Side-chain substitutions in a minibinder directed at a HEPN domain-containing protein

The target was a HEPN domain-containing protein from Actinomycetota, with the sequence: MYRLMVRTTNRKYVDRSDSRNLLKKALEARDTMHSELEKGNFNSAASNAVKCAINACNALTVAVSGEISSGKKHEDAAFLLAERVRGKDVKEAENIFRRIVGKKTDIDYGVKLARRGDAESLVRFADEFLGWVESRMPPEYR

The starting minibinder had the sequence: MSRAARRFYARFREIRRQLAKQLAAAGGDPSKLSPFMQALLRYYLRELRAFRARMRREARRRQ

Co-folded model of the target and the binder:
């Protein structure tokens, strides 16, 4: 007897207008990551770059479908992004997002300090990802 | 420079830098950019156009 394997993504439904709050959080993290980078606080800059990307990704999926990932795995947010947002540009955006959030465990729990190059790279990727999110945001939620 | 102008240019500083870098590498040909970078370019140009229009309206009100 065969069993069909059902894959589910951890997600929940929220009001699409909550996208504006999530975008505001992403923009605040963006300002902080640049300020911290300028001060030489590379761990804080890196942490805020990750926060910026997560909030930006969630803002977009909420705006598009009223869905937000609800699990601890940022892979769930990446899957939801790729599932709900269409276009030739989406695969690169998903890859950038996965690269940024893939550093979260090292940033949060690792024993080594982020270096200038690490922080600069993450801040640059987070700026690009947030800009892309803004480019895809429906006008009513910008 | 106005506060609005400083906020606009600061907001897009890194995006402008990356677009300029990628366009230079592409010999100035935007069609050679990745689809992701093309989306960023379109977005930046749209925002720049909106910003310039806003500045023109503000300048007329000050005369």
């Amino acid at each position: 007897m065969y069993r069909l394997m059902v894959r589910t993504t951890n997600r929940k439904y929220v009001d699409r207008s909550d996208s504006r709050n999530l975008l505001k959080k992403a923009l605040e993290a963006r300002d902080t990551m640049h300020s911290e980078l300028e001060k030489g606080n590379f761990n804080s800059a890196a942490s805020n770059a990750v926060k910026c990307a997560i909030n930006a990704c969630n803002a977009l999926t909420v705006a598009v479908s009223g869905e937000i990932s609800s699990g601890k795995k940022h892979e769930d947010a990446a899957f939801l992004l790729a599932e709900r947002v269409r276009g030739k540009d989406v695969k690169e955006a998903e890859n950038i997002f996965r690269r940024i959030v893939g550093k979260k465990t090292d940033i949060d729990y690792g024993v080594k300090l982020a270096r200038r190059g690490d922080a600069e790279s993450l801040v640059r990727f987070a700026d690009e990802f947030l800009g892309w999110v803004e480019s895809r945001m429906p006008p009513e939620y910008r | 420079m106005s506060r609005a102008a400083r906020r606009f240019y600061a907001r897009f500083r890194e995006i402008r830098r990356q677009l300029a870098k990628q366009l230079a590498a592409a010999g100035g040909d935007p069609s050679k950019l990745s689809p992701f970078m093309q989306a960023l370019l379109r977005y930046y140009l749209r925002e720049l156009r909106a910003f310039r229009a806003r500045m023109r309206r503000e300048a007329r009100r000050r005369q």

All structures and outcomes described here were computed, so every statement about binding is a prediction rather than a measurement.

The first design introduced R11I and S34D into the binder, and the modelled interface deteriorated sharply. In the parent sequence, R11 on the first helix formed a salt bridge with target E134, and S34 in the loop hydrogen-bonded to target E92. Isoleucine cannot form that bridge, and aspartate may have been repelled by E92, but the variant could not be placed reliably on the target.

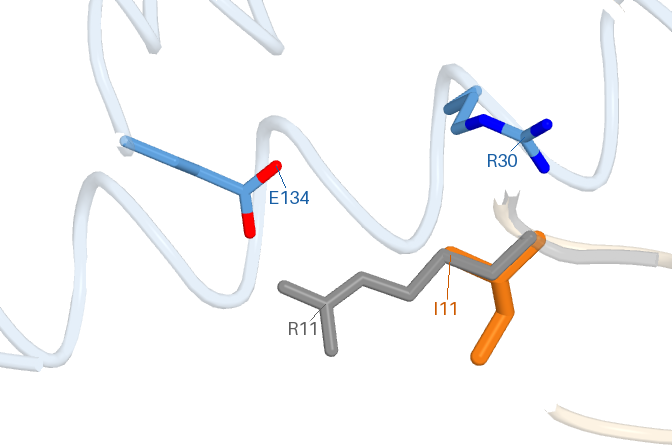
R11I overlaid on the parent pose near target R30 and E134, with the old side chain gray, the new one orange and target residues blue. The close-ups each come from a single predicted structure, whose polar contacts are dashed; a bond that most other predictions lack is treated as absent in the text.

Combining R11K, F36V and Y43L also caused a large deterioration, leaving no dependable pose. On the binder's second helix, F36 had rested against target E92, A93, I96, E128 and W132, and Y43 against target G131, E134 and S135. Lysine retained the charge at position 11, so the loss of two aromatic rings was a plausible, though unisolated, cause.

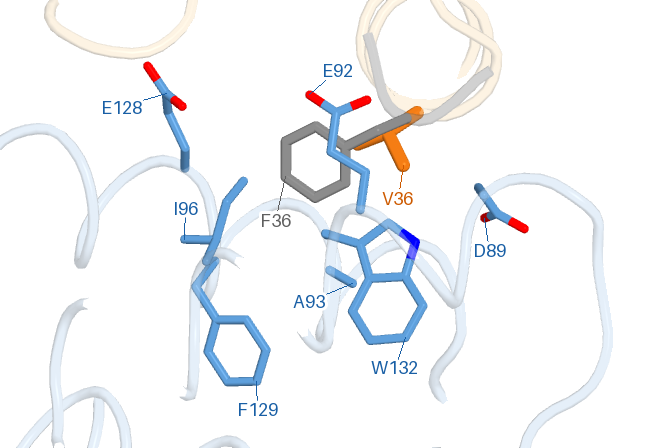
F36V overlaid on the parent pose near target A93, I96 and W132.

With E14A and F36K, the modelled interface again deteriorated greatly, and the binder's position became uncertain. Binder E14 had only grazed target H34 and D127. The likelier cause was the charged lysine at position 36, poorly suited to the nonpolar surfaces of target I96 and W132.

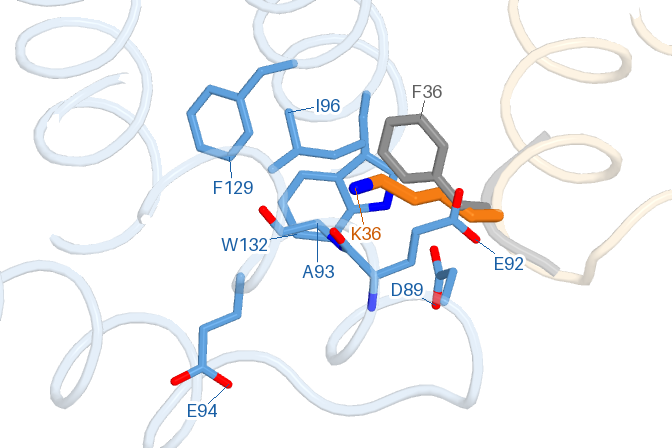
F36K overlaid on the parent pose near target E92, I96 and W132.

A10D with L40N made the modelled interface deteriorate. Binder position 10 remained at the fringe of target R30. Binder L40 had lain against target E128, G131 and W132, whereas asparagine kept the G131 contact and hydrogen-bonded to the backbone of the other two. Binder E14 gained contact with target H34, but Y43 lost target G131. The new hydrogen bonds may have been poor compensation for burying a polar amide.

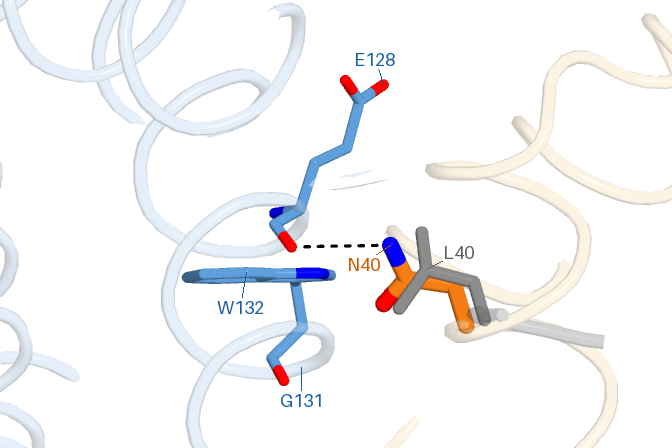
L40N beside target E128, G131 and W132.

The next design carried E14I and A25K, and the modelled interface improved. In place of the glancing contacts of glutamate, binder I14 settled against target H34, R124 and D127, while position 25 stayed clear of the target. Isoleucine probably helped by adding nonpolar surface and removing a negative charge near D127. Both substitutions entered the parent sequence.

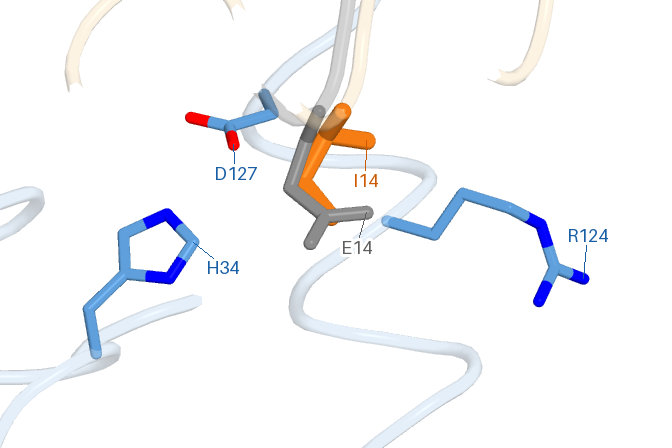
E14I beside target H34, R124 and D127.

Adding A10R, I15L and Y43Q improved the modelled interface further. Binder R10 reached target E38 and formed a salt bridge, which alanine could not offer. L15 lay against target E128, where isoleucine had only brushed D127 and G131, and Q43 preserved the contacts of tyrosine. Binder F36 also gained target D89. These gains apparently outweighed the lost bridge from binder R11 to target E134, the loosening of I14 from target D127 and L40 from target W132, and the approach of binder E47 to the like-charged E134. All three substitutions were carried forward, although their individual contributions were unresolved.

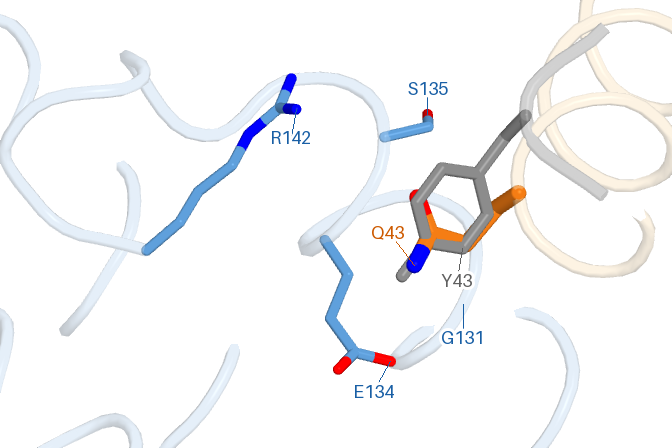
Y43Q beside target G131, E134, S135 and R142.

Y9D, K21R and M37K together left the modelled interface essentially unchanged. Binder positions 9 and 21 made no lasting contact before or after. K37 formed a salt bridge with target E92, which methionine had scarcely reached, and binder R13 formed another with target E38. Exposed ion pairs compete with water and may have added little here. The parent sequence was retained.

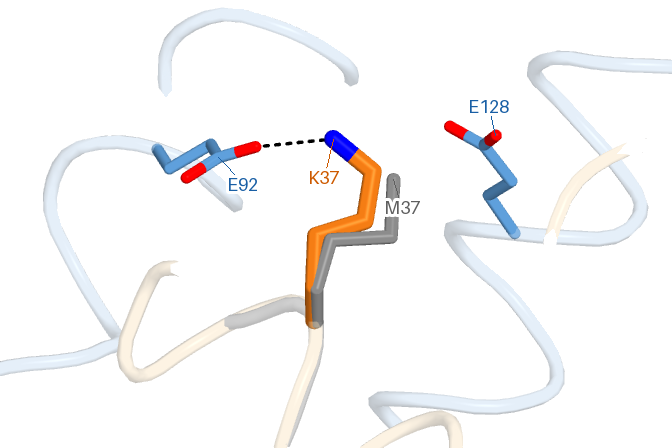
M37K beside target E92 and E128.

A large deterioration followed L15G, A39S and L40M. Glycine removed the contact of binder position 15 with target E128 and may have destabilised the first helix. The previously marginal position 39 gained a hydrogen bond to target D89, and M40 exchanged target E128 for W132 while keeping G131. The binder shifted, with R10 losing its bridge to target E38, Q18 its contact with target R124, and F36 its contact with target D89.

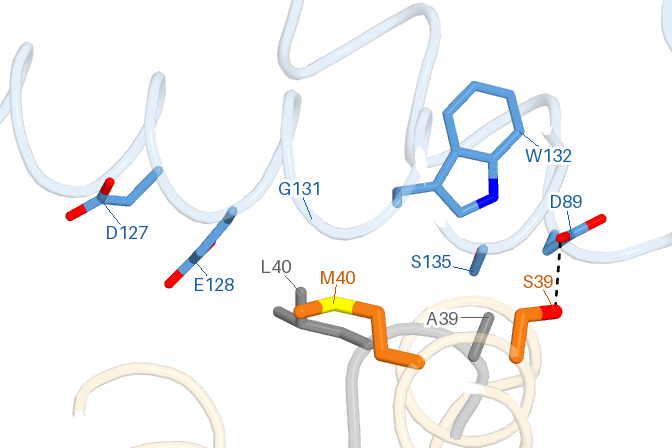
L40M and A39S near target D89, E128, G131 and W132.

When F36R was paired with L40S, the modelled interface deteriorated severely. No reliable placement was obtained. These neighbouring binder side chains had covered the target surface around I96, G131 and W132, and a charged arginine and a small polar serine presumably could not replace their hydrophobic packing.

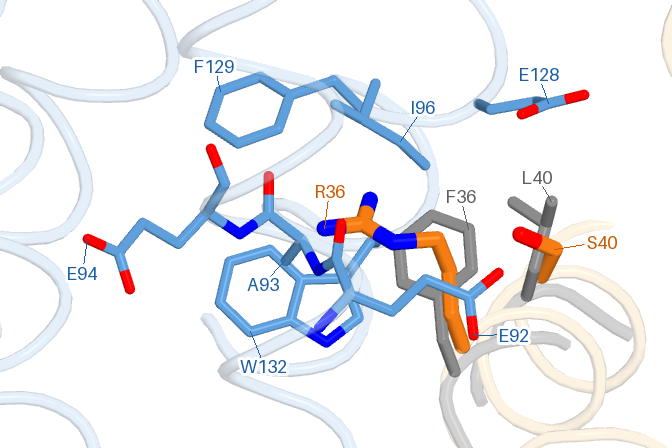
F36R and L40S overlaid on the parent pose near target I96, E128 and W132.

The design bearing R10M, L15F and Q18R showed a marked deterioration. Binder M10 could not maintain the salt bridge to target E38, and F15 lost the contact of leucine with target E128. Binder Q18 had lain against target R124 and hydrogen-bonded to E128. Arginine bridged to E128 but brought positive charge close to R124, which may have offset that gain. Binder F36 also lost target D89.

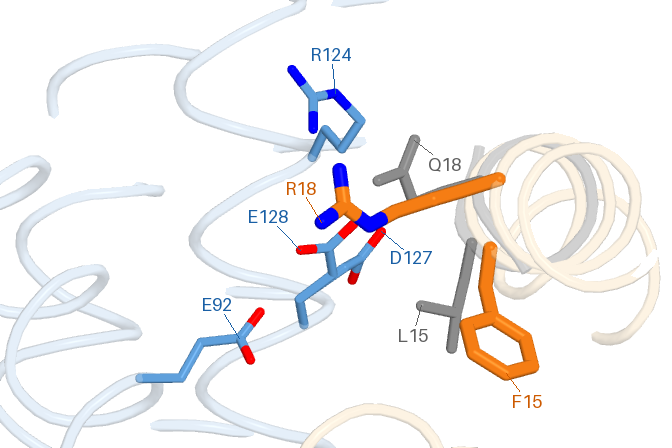
Q18R and L15F near target R124, D127 and E128.

R10Y, R11Y and S34E led the modelled interface to deteriorate steeply, with no trustworthy pose remaining. The tyrosines replaced binder R10, the partner of target E38, and R11, which now lay against target R30 despite their like charges. Glutamate at binder position 34, like the earlier aspartate, may have conflicted with target E92.

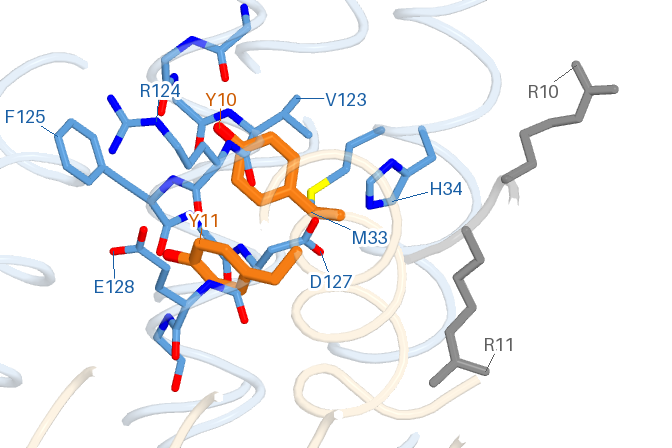
R11Y and R10Y overlaid on the parent pose near target H34, R124 and D127.

For L15M with F36H, the deterioration was likewise large. The contacts of binder L15 with target E128, and of F36 around target I96 and W132, gave way to an uncertain pose. Histidine is aromatic but smaller and more polar than phenylalanine, suggesting that a ring alone was insufficient.

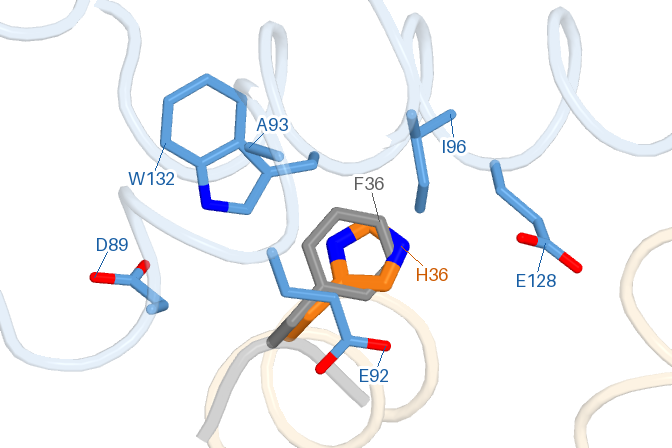
F36H overlaid on the parent pose near target A93, I96 and W132.

Y9D was then combined with F12Y, and the modelled interface improved. Binder position 9 remained away from the target, while Y12 came just within reach of target R30, which phenylalanine had not. Binder L15 gained target D127, and R11 now bridged to target D31. A small adjustment of the first helix was possible, but the substituted residues' own contacts did not explain the result. This design became the parent sequence.

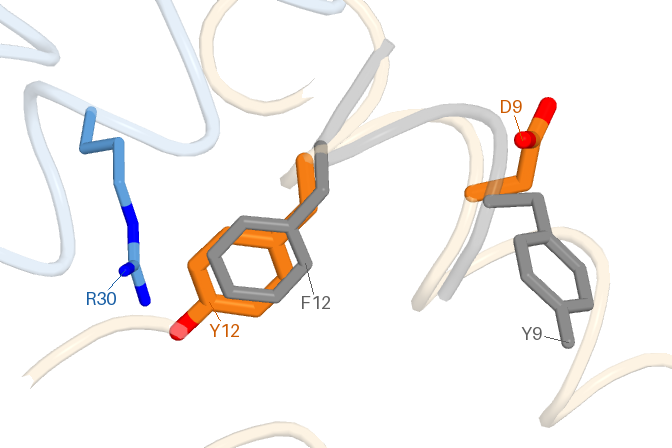
F12Y and Y9D with target R30.

Under the conservative substitutions R11K and L15M, the modelled interface deteriorated. Binder K11 stayed against target R30 but lacked the salt bridge to D31, and M15 kept target D127 but lost E128. The longer reach of arginine and the branched shape of leucine may each have mattered.

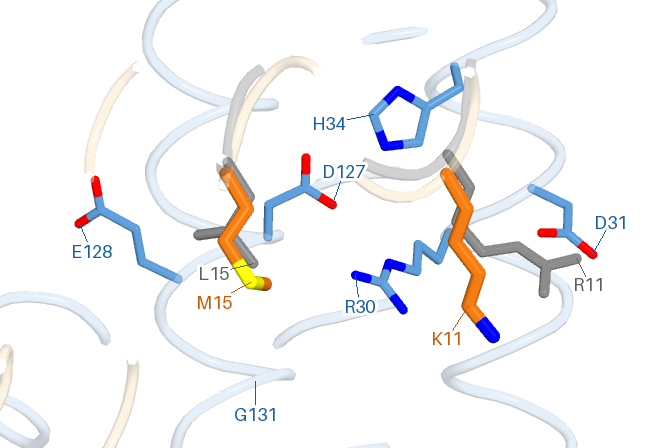
R11K and L15M near target R30, D31, D127 and E128.

L15V with F36K produced a far greater deterioration, and the binder could not be positioned with confidence. Valine was perhaps too short to cover target D127 and E128 as leucine had, while lysine again replaced the ring that had lain against target I96 and W132.

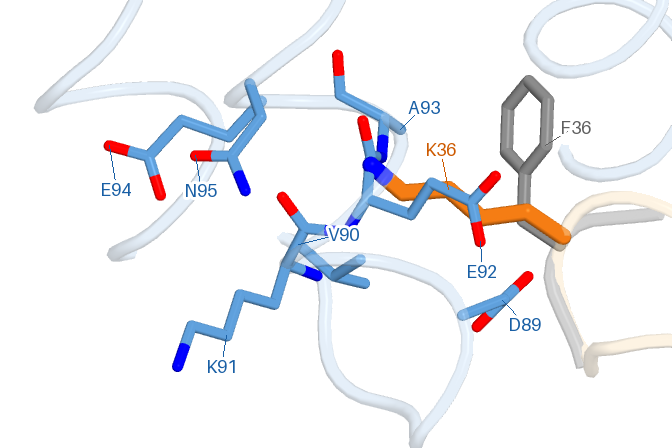
F36K overlaid on the parent pose near target D89, E92 and A93.

With R11K, Y12I and F36L, the modelled interface deteriorated substantially. Binder K11 bridged to target E134 instead of D31, and I12 lost the faint contact with target R30. L36 retained target E92, A93 and W132 and made a backbone hydrogen bond to E92, but no longer reached D89, I96 or E128. Although binder L40 regained target W132, I14 lost target R124, and L15 lost target D127 and E128. Leucine apparently filled the site of F36 incompletely.

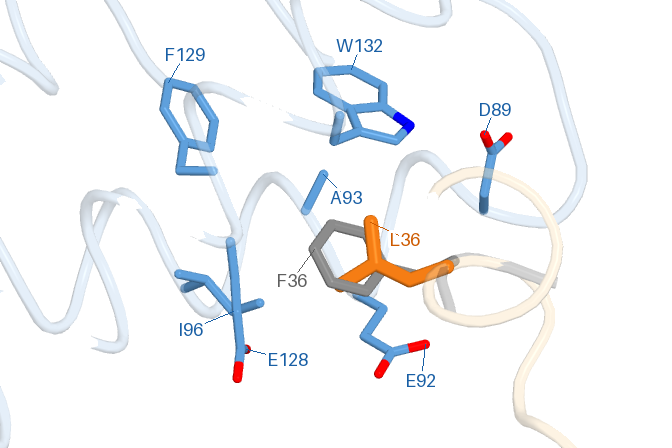
F36L beside target A93, I96, E128 and W132.

The best design overall carried Y9D, A10R, F12Y, E14I, I15L, A25K and Y43Q. Its modelled interface was confidently placed and greatly improved over the start.

Its sequence was: MSRAARRFDRRYRILRRQLAKQLAKAGGDPSKLSPFMQALLRQYLRELRAFRARMRREARRRQ

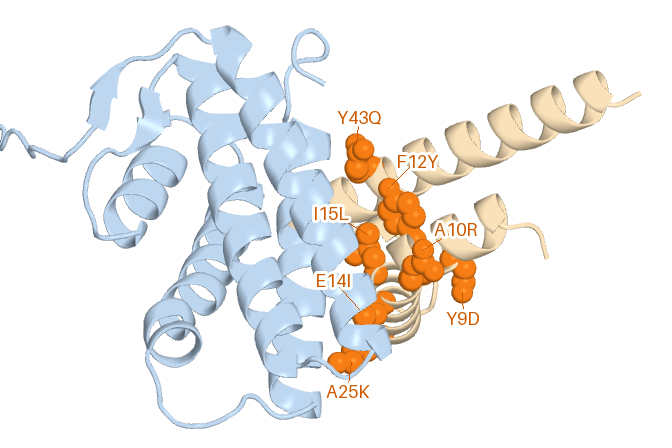
The final complex, with the target pale blue, the binder pale orange and side chains differing from the start shown as orange spheres.

The predictions favored a hydrophobic centre on the binder's second helix, with phenylalanine at position 36 against target A93, I96 and W132, and leucine at position 40 over target E128 and G131. Every design that replaced either deteriorated, although other substitutions were always present. Binder S34 hydrogen-bonded to target E92, P35 rested on target K88 and D89, and glutamine sufficed at position 43 beside target E134 and S135.

On the first helix, the predictions favored arginines at positions 10 and 11 for target E38 and D31, isoleucine at 14 for target H34 and R124, leucine at 15 for target D127 and E128, and glutamine at 18 between target R124 and E128. They argued against smaller or more polar residues at 36, polar residues at 40, acids at 34 and departures from leucine at 15. Extra salt bridges alone brought no predicted benefit, and new polar contacts did not rescue designs that had lost close packing.